Q: A methionine near the end of a helix stands out at this site on the target, a YlbF family regulator. The binder is an 81-residue minibinder.

Target sequence: MAEDMIEMATQRLAAAIRESEEYILYSSLREAVMSDDTNRALLKEYQKAQTALQMTAMAGKQADEDAVQRFSQLSSLLYLNNEVAQYLLAQLRMQKLAGDVFGRLAAAAGLEFDLPGM

Starting binder: MDRYDEIADAYIAILEANQGRRFSPEGRRLFRRAVRRIMEKLDSDDDQAILRGHGASLLALVALANGDEERLAEILEELEQ

A model of the two together, with the target as the first chain:
Amino acid sequence: MAEDMIEMATQRLAAAIRESEEYILYSSLREAVMSDDTNRALLKEYQKAQTALQMTAMAGKQADEDAVQRFSQLSSLLYLNNEVAQYLLAQLRMQKLAGDVFGRLAAAAGLEFDLPGM
Amino acid sequence: MDRYDEIADAYIAILEANQGRRFSPEGRRLFRRAVRRIMEKLDSDDDQAILRGHGASLLALVALANGDEERLAEILEELEQ
């Protein structure tokens, strides 16, 4: 059945992703950051500020200057924190890997539609 | 028509539609330059460039949405360091 074949291929692709250097580093760094209360709190505050500003900007609303300053301060703190910064880099690399995989799949399968994140 | 310019123009069009107004020619030009520098950093193999591009992307978008040309110029200057 075609669905069984697609599922098996999906499982093989997922295993290849999990064996990648990008995933192993990402998984290890995530575990390290999430186990440290200070690092976890910094990352959470950064992500909250980021999401709020992104949603405001994309909705076409003007962002409060205090919110922009807060995000800038959190970014500076995050980039000085080597452990959290390395985790963010690993996350960005995983996002790029996933996008490359989706792009290759679409091209190989002959799919012609707009891809998220391209 | 390069890909980076198309990305920048798409964001400008979305924000202009959502605000019901047009940004100034200078604001749009600065934003297009900022997007180009940001995308170049994000597409690089340099960890510090990637982090700087990631942080700058939201700030540039917000600065455009706020009509803050001075802030866009500051962001662009920092990206070019």

How do they meet?

A: Binder helix 1 lies against that methionine, Met58, and nearby Gly60. Binder helix 3 runs across the target's helices, from Leu89 and Arg93, past Tyr79 and Phe71, to the loop holding Gln62. These structures and every change in binding are predictions, not measurements. Each mutant is built on and compared with the reference, the best design so far.

Q: What does N66R do in binder helix 3?

A: It is predicted to be neutral. Asn66 touches target Gln62 and hydrogen-bonds to the backbone of target Ala63. Arginine keeps the first contact and trades the second for a salt bridge with target Glu65, while binder Val62 leaves target Leu53. Gains and losses may cancel, and the reference stays.

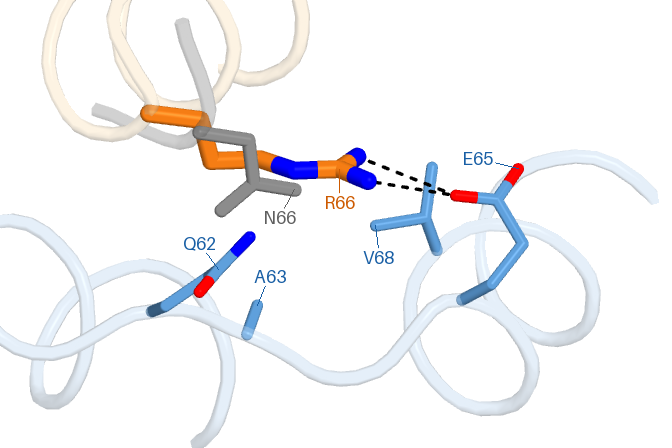
N66R, with the old side chain gray, the new one orange, and target Gln62, Ala63, Glu65 and Val68 blue. These views use one predicted model apiece and draw its polar contacts as dashes; some don't hold up in repeat predictions, and the text doesn't count them.

Q: And N18L with V62Q?

A: That mutant is predicted to bind far more weakly. In the reference, Asn18 hydrogen-bonds to the backbone of target Met58 and Val62 rests against target Leu53. The mutant cannot be placed reliably, so its contacts are unknown. Losing a hydrogen bond or putting an amide beside leucine could each cost something.

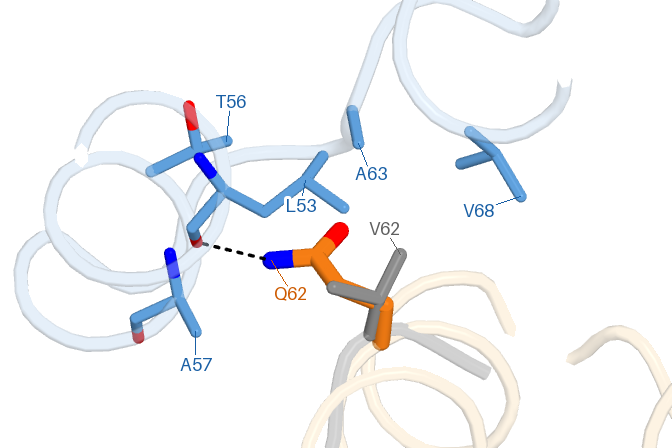
V62Q beside target Leu53, Thr56, Ala57, Ala63 and Val68.

Q: What happens with L59G?

A: Binding is predicted to weaken. Leu59 lies against target Phe71, whereas glycine makes no lasting contact. Binder Val62 also loses target Leu53, although binder Ile14 gains target Met58. Glycine probably leaves the aromatic ring less covered and may loosen helix 3.

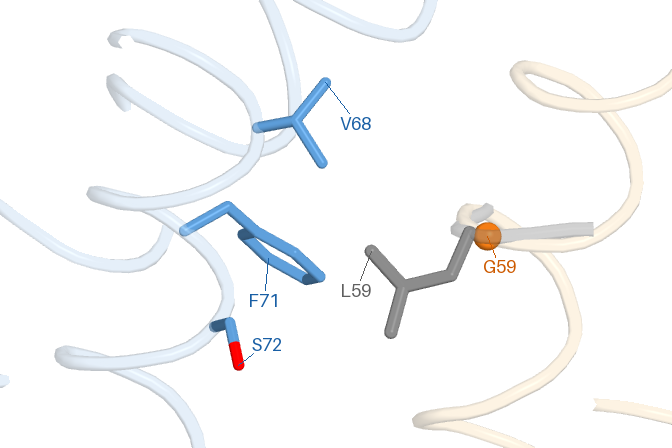
L59G near target Val68, Phe71 and Ser72.

Q: What about N18I, in helix 1?

A: The prediction is neutral, and it is not kept. Isoleucine replaces the hydrogen bond to target Met58 with packing against that residue. Target Tyr79 meanwhile gains a contact with binder Arg52 and loses its bond to the backbone of binder Gly55. The asparagine's hydrogen bond appears replaceable.

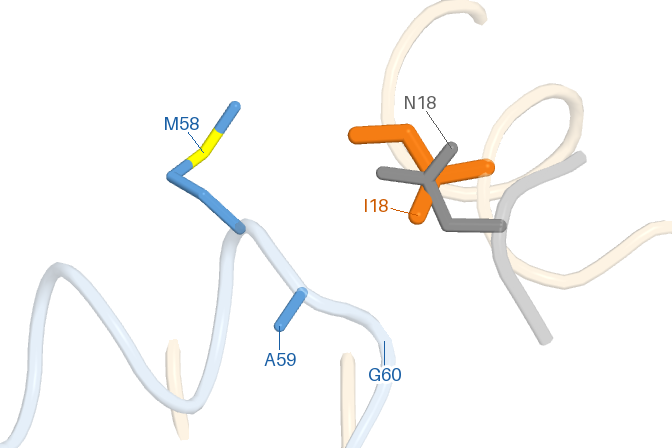
N18I alongside target Met58, Ala59 and Gly60.

Q: And Q19A, next door?

A: It is predicted to be beneficial and becomes the reference. Both side chains touch target Gly60, so the contacts do not explain the gain. Alanine may help by favoring the helix and having no flexible side chain to immobilize.

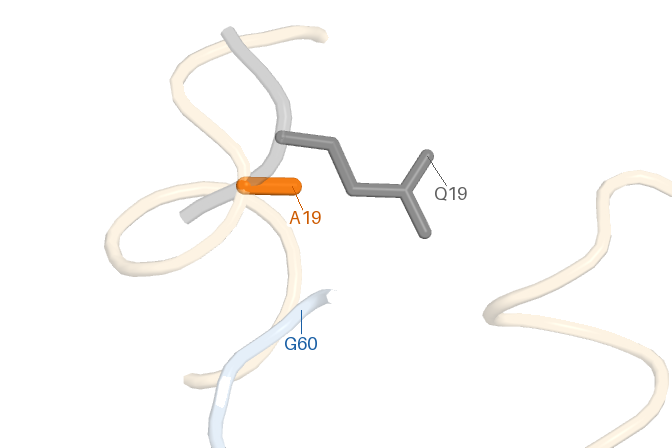
Q19A next to target Gly60.

Q: How do I50Y, L58H and V62I fare together?

A: They are predicted to be strongly deleterious. In the reference, Ile50 meets target Leu89, Val62 meets target Leu53, and Leu58 nestles among target Gln50, Leu53, Gln54 and Phe71. No dependable complex emerges for the mutant. Larger or differently shaped side chains may crowd this face, but none can be blamed individually.

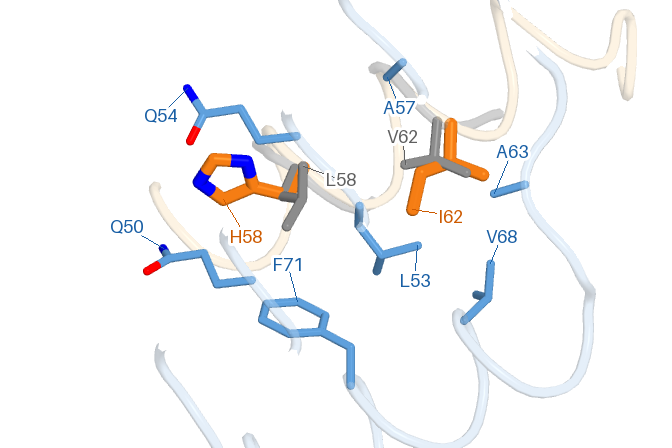
L58H and V62I laid onto the earlier design's pose, with target Gln50, Leu53, Gln54 and Phe71.

Q: Suppose A65M accompanies N66R?

A: The pair is predicted to bind more weakly. Met65 keeps alanine's contact with target Ala57 and adds target Gly60, while Arg66 holds the bond to target Ala63 but loses Gln62. Binder Tyr11 and Leu15 come off target Met58, and binder Asn18 off target Ala59. Since N66R alone is neutral in the starting design, the longer Met65 may be nudging helix 1 away.

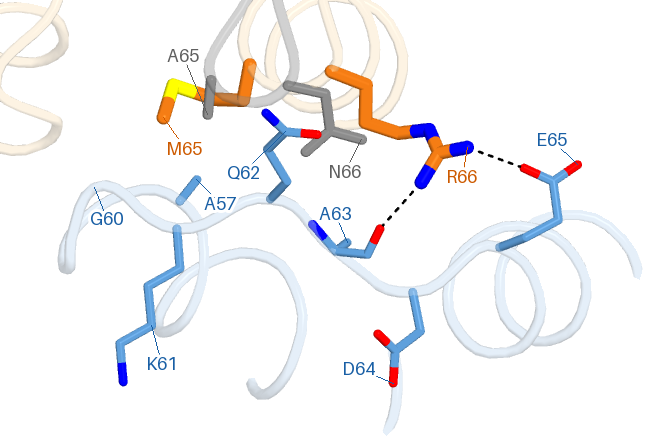
A65M and N66R by target Ala57 and the stretch from Gly60 to Glu65.

Q: What comes of L15I with G55I?

A: Tighter binding is predicted, and both enter the reference. Ile15 touches target Met58 as leucine does. Gly55 offers only a backbone hydrogen bond to target Tyr79, whereas Ile55 lies against target Phe71, Ser75 and Tyr79. Binder Arg52 gains contact with that tyrosine, while binder Leu51 loses its backbone bond to it and its packing with target Leu88 and Leu89. Filling the space between two aromatic rings plausibly helps, though neither substitution is tested alone.

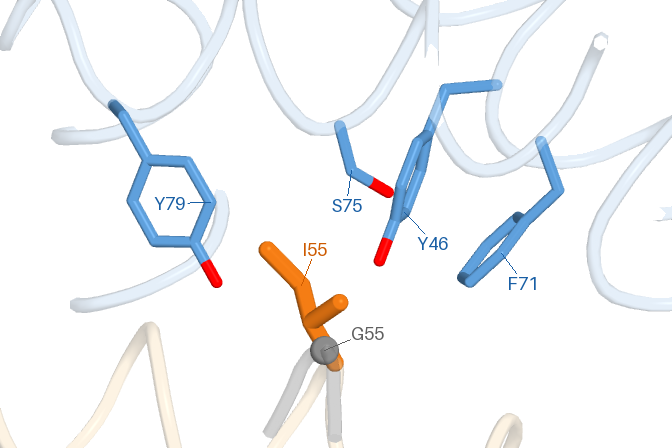
G55I among target Tyr46, Phe71, Ser75 and Tyr79.

Q: How does A19V compare?

A: Valine is predicted to be deleterious. It touches target Gly60 just as alanine does, so the contacts offer no reason. Its branching close to the backbone may suit this helical position poorly.

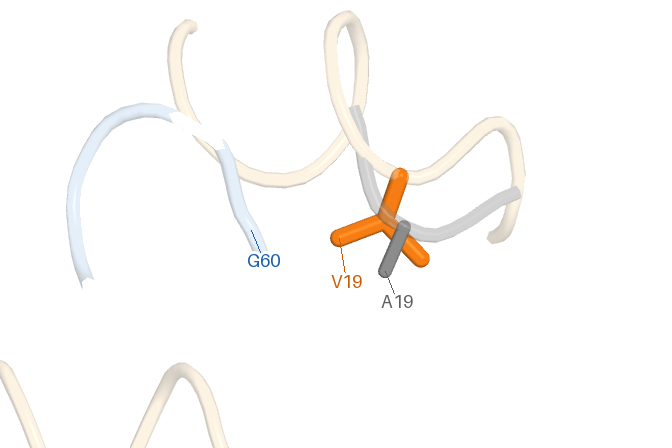
A19V beside target Gly60.

Q: What is the effect of Y11F?

A: It is predicted to be neutral, so tyrosine stays. Either ring rests on target Met58, suggesting that the hydroxyl adds little.

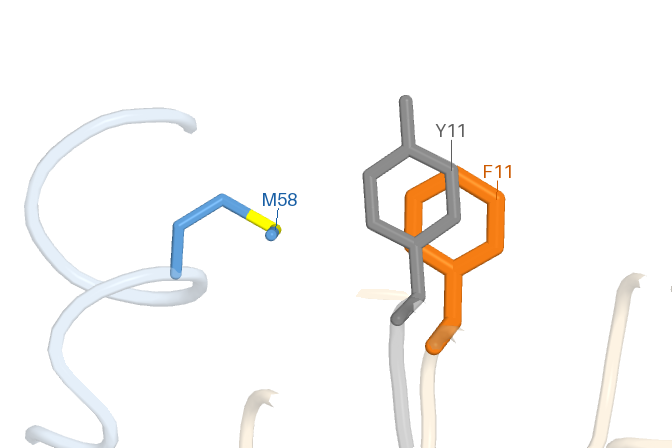
Y11F with target Met58.

Q: And Y11I?

A: Predicted binding is again about the same, and the reference stands. Isoleucine gives up the ring's steady contact with target Met58, so that contact seems dispensable, perhaps because other helix 1 residues also cover the methionine.

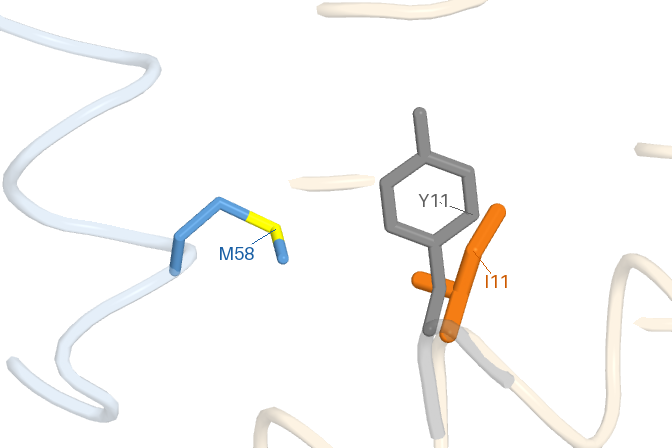
Y11I with target Met58.

Q: What about D43T, D47L and R52W?

A: Much weaker binding is predicted. In the reference, Asp43 grazes target Lys96, Arg52 leans on target Tyr79, and Asp47 touches target Leu89 while forming a salt bridge with target Arg93. The mutant has no trustworthy placement. Leucine cannot pair with that arginine, which is one possible cause, but the other substitutions may contribute.

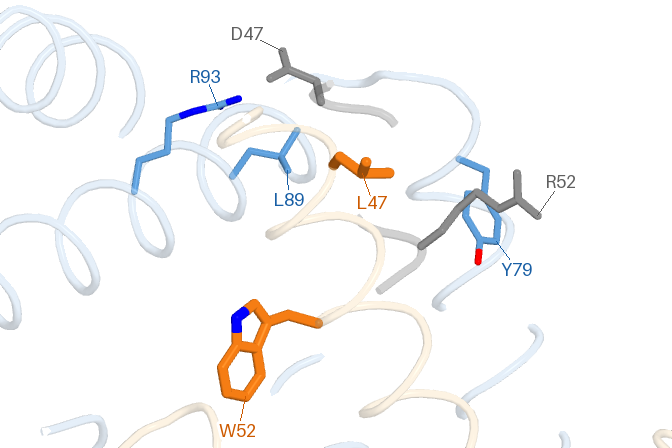
D47L and R52W laid onto the earlier design's pose, near target Tyr79, Leu89 and Arg93.

Q: And L58T, L59Y and N66R?

A: This mutant is predicted to bind more tightly and takes over as the reference. Thr58 keeps leucine's packing with target Gln50, Leu53 and Phe71, and hydrogen-bonds to target Gln50 and Gln54. Tyr59 retains target Phe71 and adds packing and a hydrogen bond with target Ser72. Arg66 keeps asparagine's contacts and adds a salt bridge to target Glu65.

Elsewhere, target Ala57 packs with binder Ile15 in place of Leu61, binder His54 trades a hydrogen bond to target Tyr46 for packing, and binder Arg52 leaves target Tyr79. The new hydroxyls seem suited to a patch that mixes polar and nonpolar groups, but the credit belongs to the set.

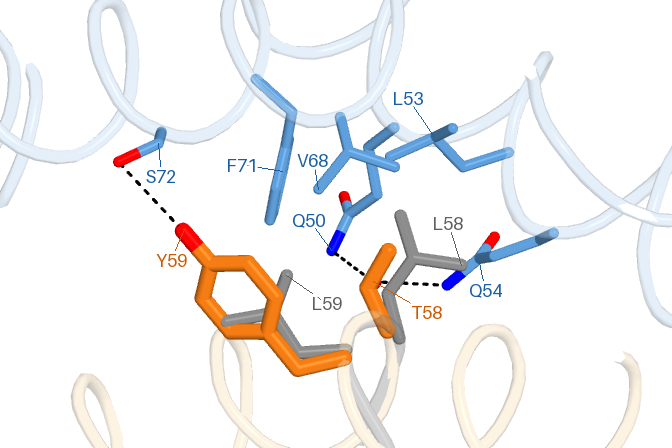
L58T and L59Y with target Gln50, Leu53, Gln54, Phe71 and Ser72.

Q: What do D45N, L61Q and A65I do?

A: Together they are predicted to be highly deleterious. Binder loop position 45 skims target Arg93 either way. Leu61 lightly brushes target Gln54, Ala57 and Met58, but Gln61 reaches only the first, and Ile65 loses alanine's contact with target Ala57. Binder Ile15 also leaves target Met58, though binder His54 regains its bond to target Tyr46. Disturbed nonpolar packing around the methionine is a likely cost.

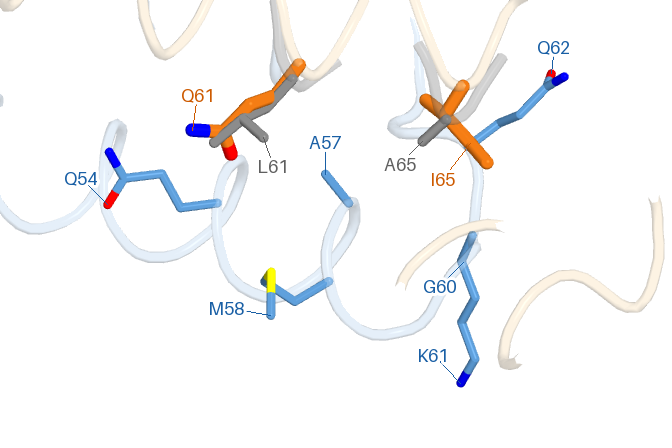
A65I and L61Q near target Gln54, Ala57, Met58 and Gly60.

Q: How about E6T, A19R and I50V?

A: The combination is predicted to be neutral and is not carried forward. Position 6 has no stable target contact either way, Arg19 still meets target Gly60, and Val50 still meets target Leu89. Binder Ile7 picks up target Pro116. Arginine's acceptance in this company suggests that position 19 is not simply limited by size.

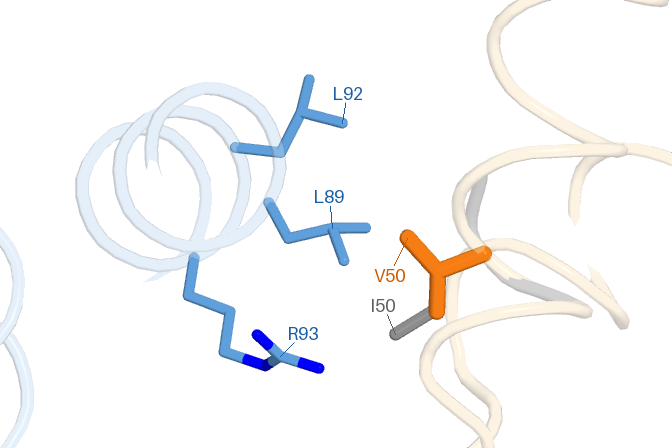
I50V beside target Leu89, Leu92 and Arg93.

Q: What follows from I15Y, H54Q and L61F?

A: Predicted binding falls sharply. Position 15 shifts from target Ala57 and Met58 to Gly60, while Phe61 settles against the methionine that leucine only brushes. His54 packs with target Tyr46 and Leu92 and hydrogen-bonds to target Gln50, whereas Gln54 makes only glancing contacts. Both the lost histidine and the added aromatic bulk could matter.

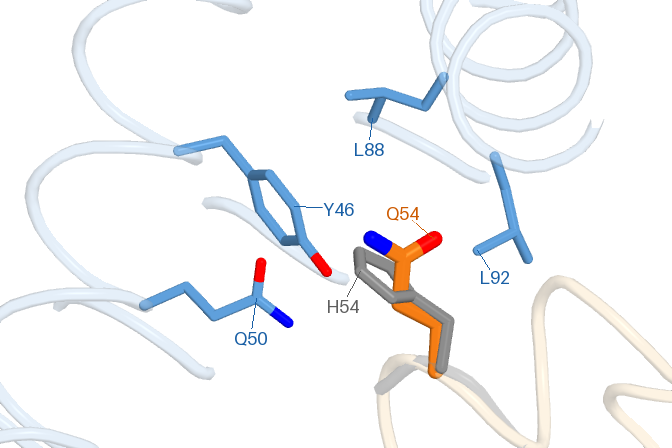
H54Q among target Tyr46, Gln50, Leu88 and Leu92.

Q: And E6L with R66Q?

A: Little change in binding is predicted, and the reference is retained. Position 6 still has no steady partner. Gln66 touches target Gln62 but lacks arginine's bond to target Ala63 and salt bridge with target Glu65. Those interactions apparently add little, perhaps because water competes for them.

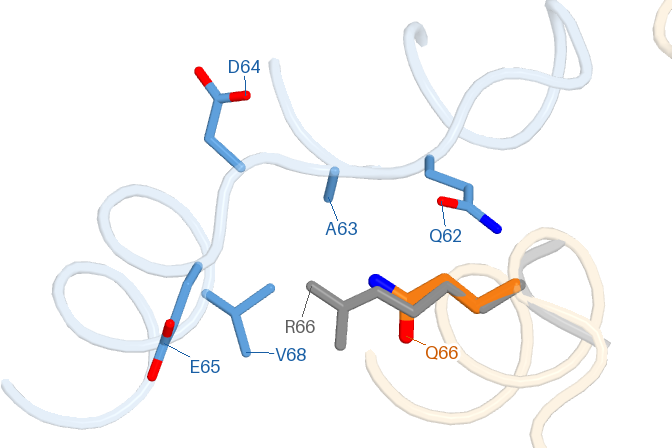
R66Q near target Gln62, Ala63, Asp64 and Glu65.

Q: What about D47M, T58L and R66L?

A: The mutant is predicted to bind far more weakly. It adopts a different pose, with Met47 against target Tyr23 rather than at aspartate's partners, target Leu89 and Arg93. Leu58 and Leu66 hold no steady contacts, so the bonds to target Gln50, Gln54, Ala63 and Glu65 are gone. Earlier references accommodate Leu58, so the trouble may lie in removing several polar contacts together, or the aspartate in particular.

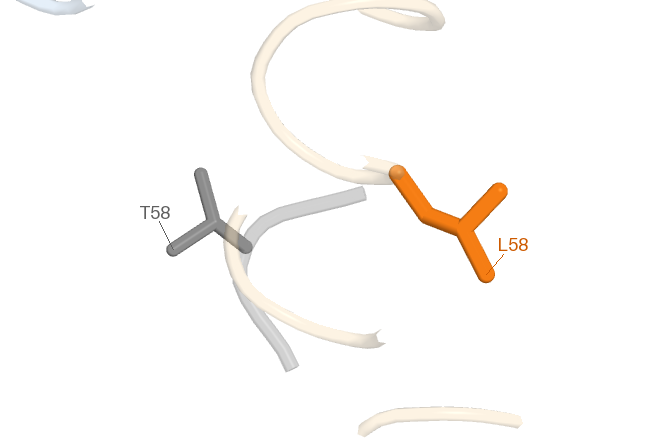
T58L, with the old binder laid onto the mutant's pose.

Q: How does D47L with L61W fare?

A: It is predicted to be severely deleterious. Leucine cannot make Asp47's salt bridge to target Arg93, and tryptophan puts a large ring where Leu61 just reaches target Gln54, Ala57 and Met58. Either could be responsible, and the mutant's placement is too uncertain to show new contacts.

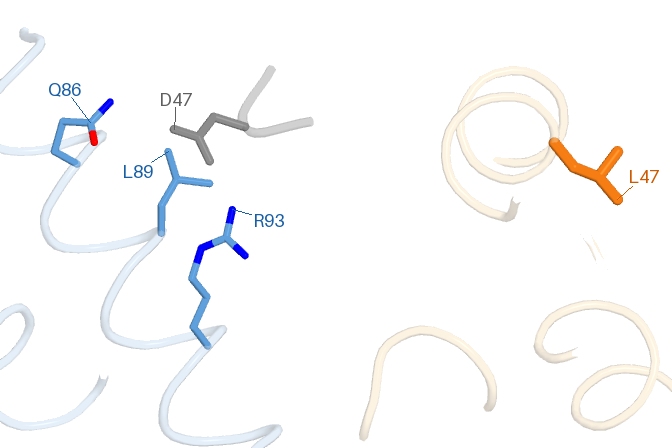
D47L laid onto the earlier design's pose, with target Gln86, Leu89 and Arg93.

Q: Which design is best overall?

A: The one carrying L15I, Q19A, G55I, L58T, L59Y and N66R. It is predicted to bind far more tightly than the starting binder, and its interface is modelled with confidence.

Final binder: MDRYDEIADAYIAIIEANAGRRFSPEGRRLFRRAVRRIMEKLDSDDDQAILRGHIASTYALVALARGDEERLAEILEELEQ

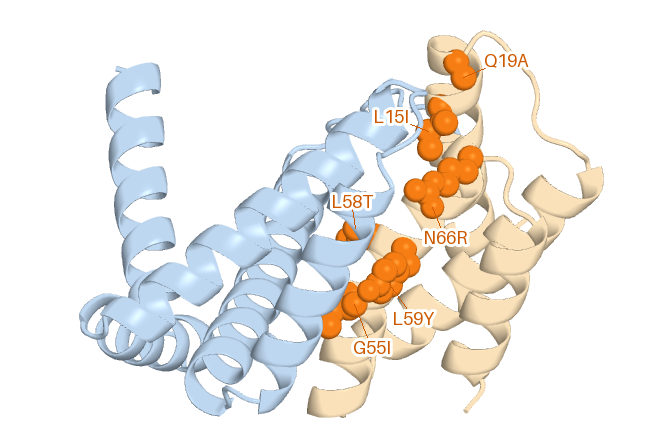
The final complex, with the target pale blue, the binder pale orange, and side chains that differ from the start as orange spheres.

Q: So what does this target want from a binder?

A: The predictions favor a helix 3 that combines packing with well-placed polar groups. At its center, nonpolar Ile55 lies between target Phe71 and Tyr79, small polar Thr58 bonds to target Gln50 and Gln54, and aromatic Tyr59 covers target Phe71 while bonding to Ser72. They also favor keeping binder His54 by target Tyr46 and Gln50, and acidic Asp47 opposite target Arg93. Most of this evidence comes from grouped substitutions.

Around target Met58 and Gly60, they favor modest nonpolar side chains on the binder: Ile15, Ala19, Leu61 and Ala65, with only Ala19 shown to help on its own. Binder positions 11 and 66 tolerate some variety, and position 18 accepts isoleucine.

The predictions disfavor glycine at binder position 59 and valine at 19. They also disfavor the combinations that remove Asp47 or His54, enlarge positions 61 or 65, or put glutamine at 61 or 62.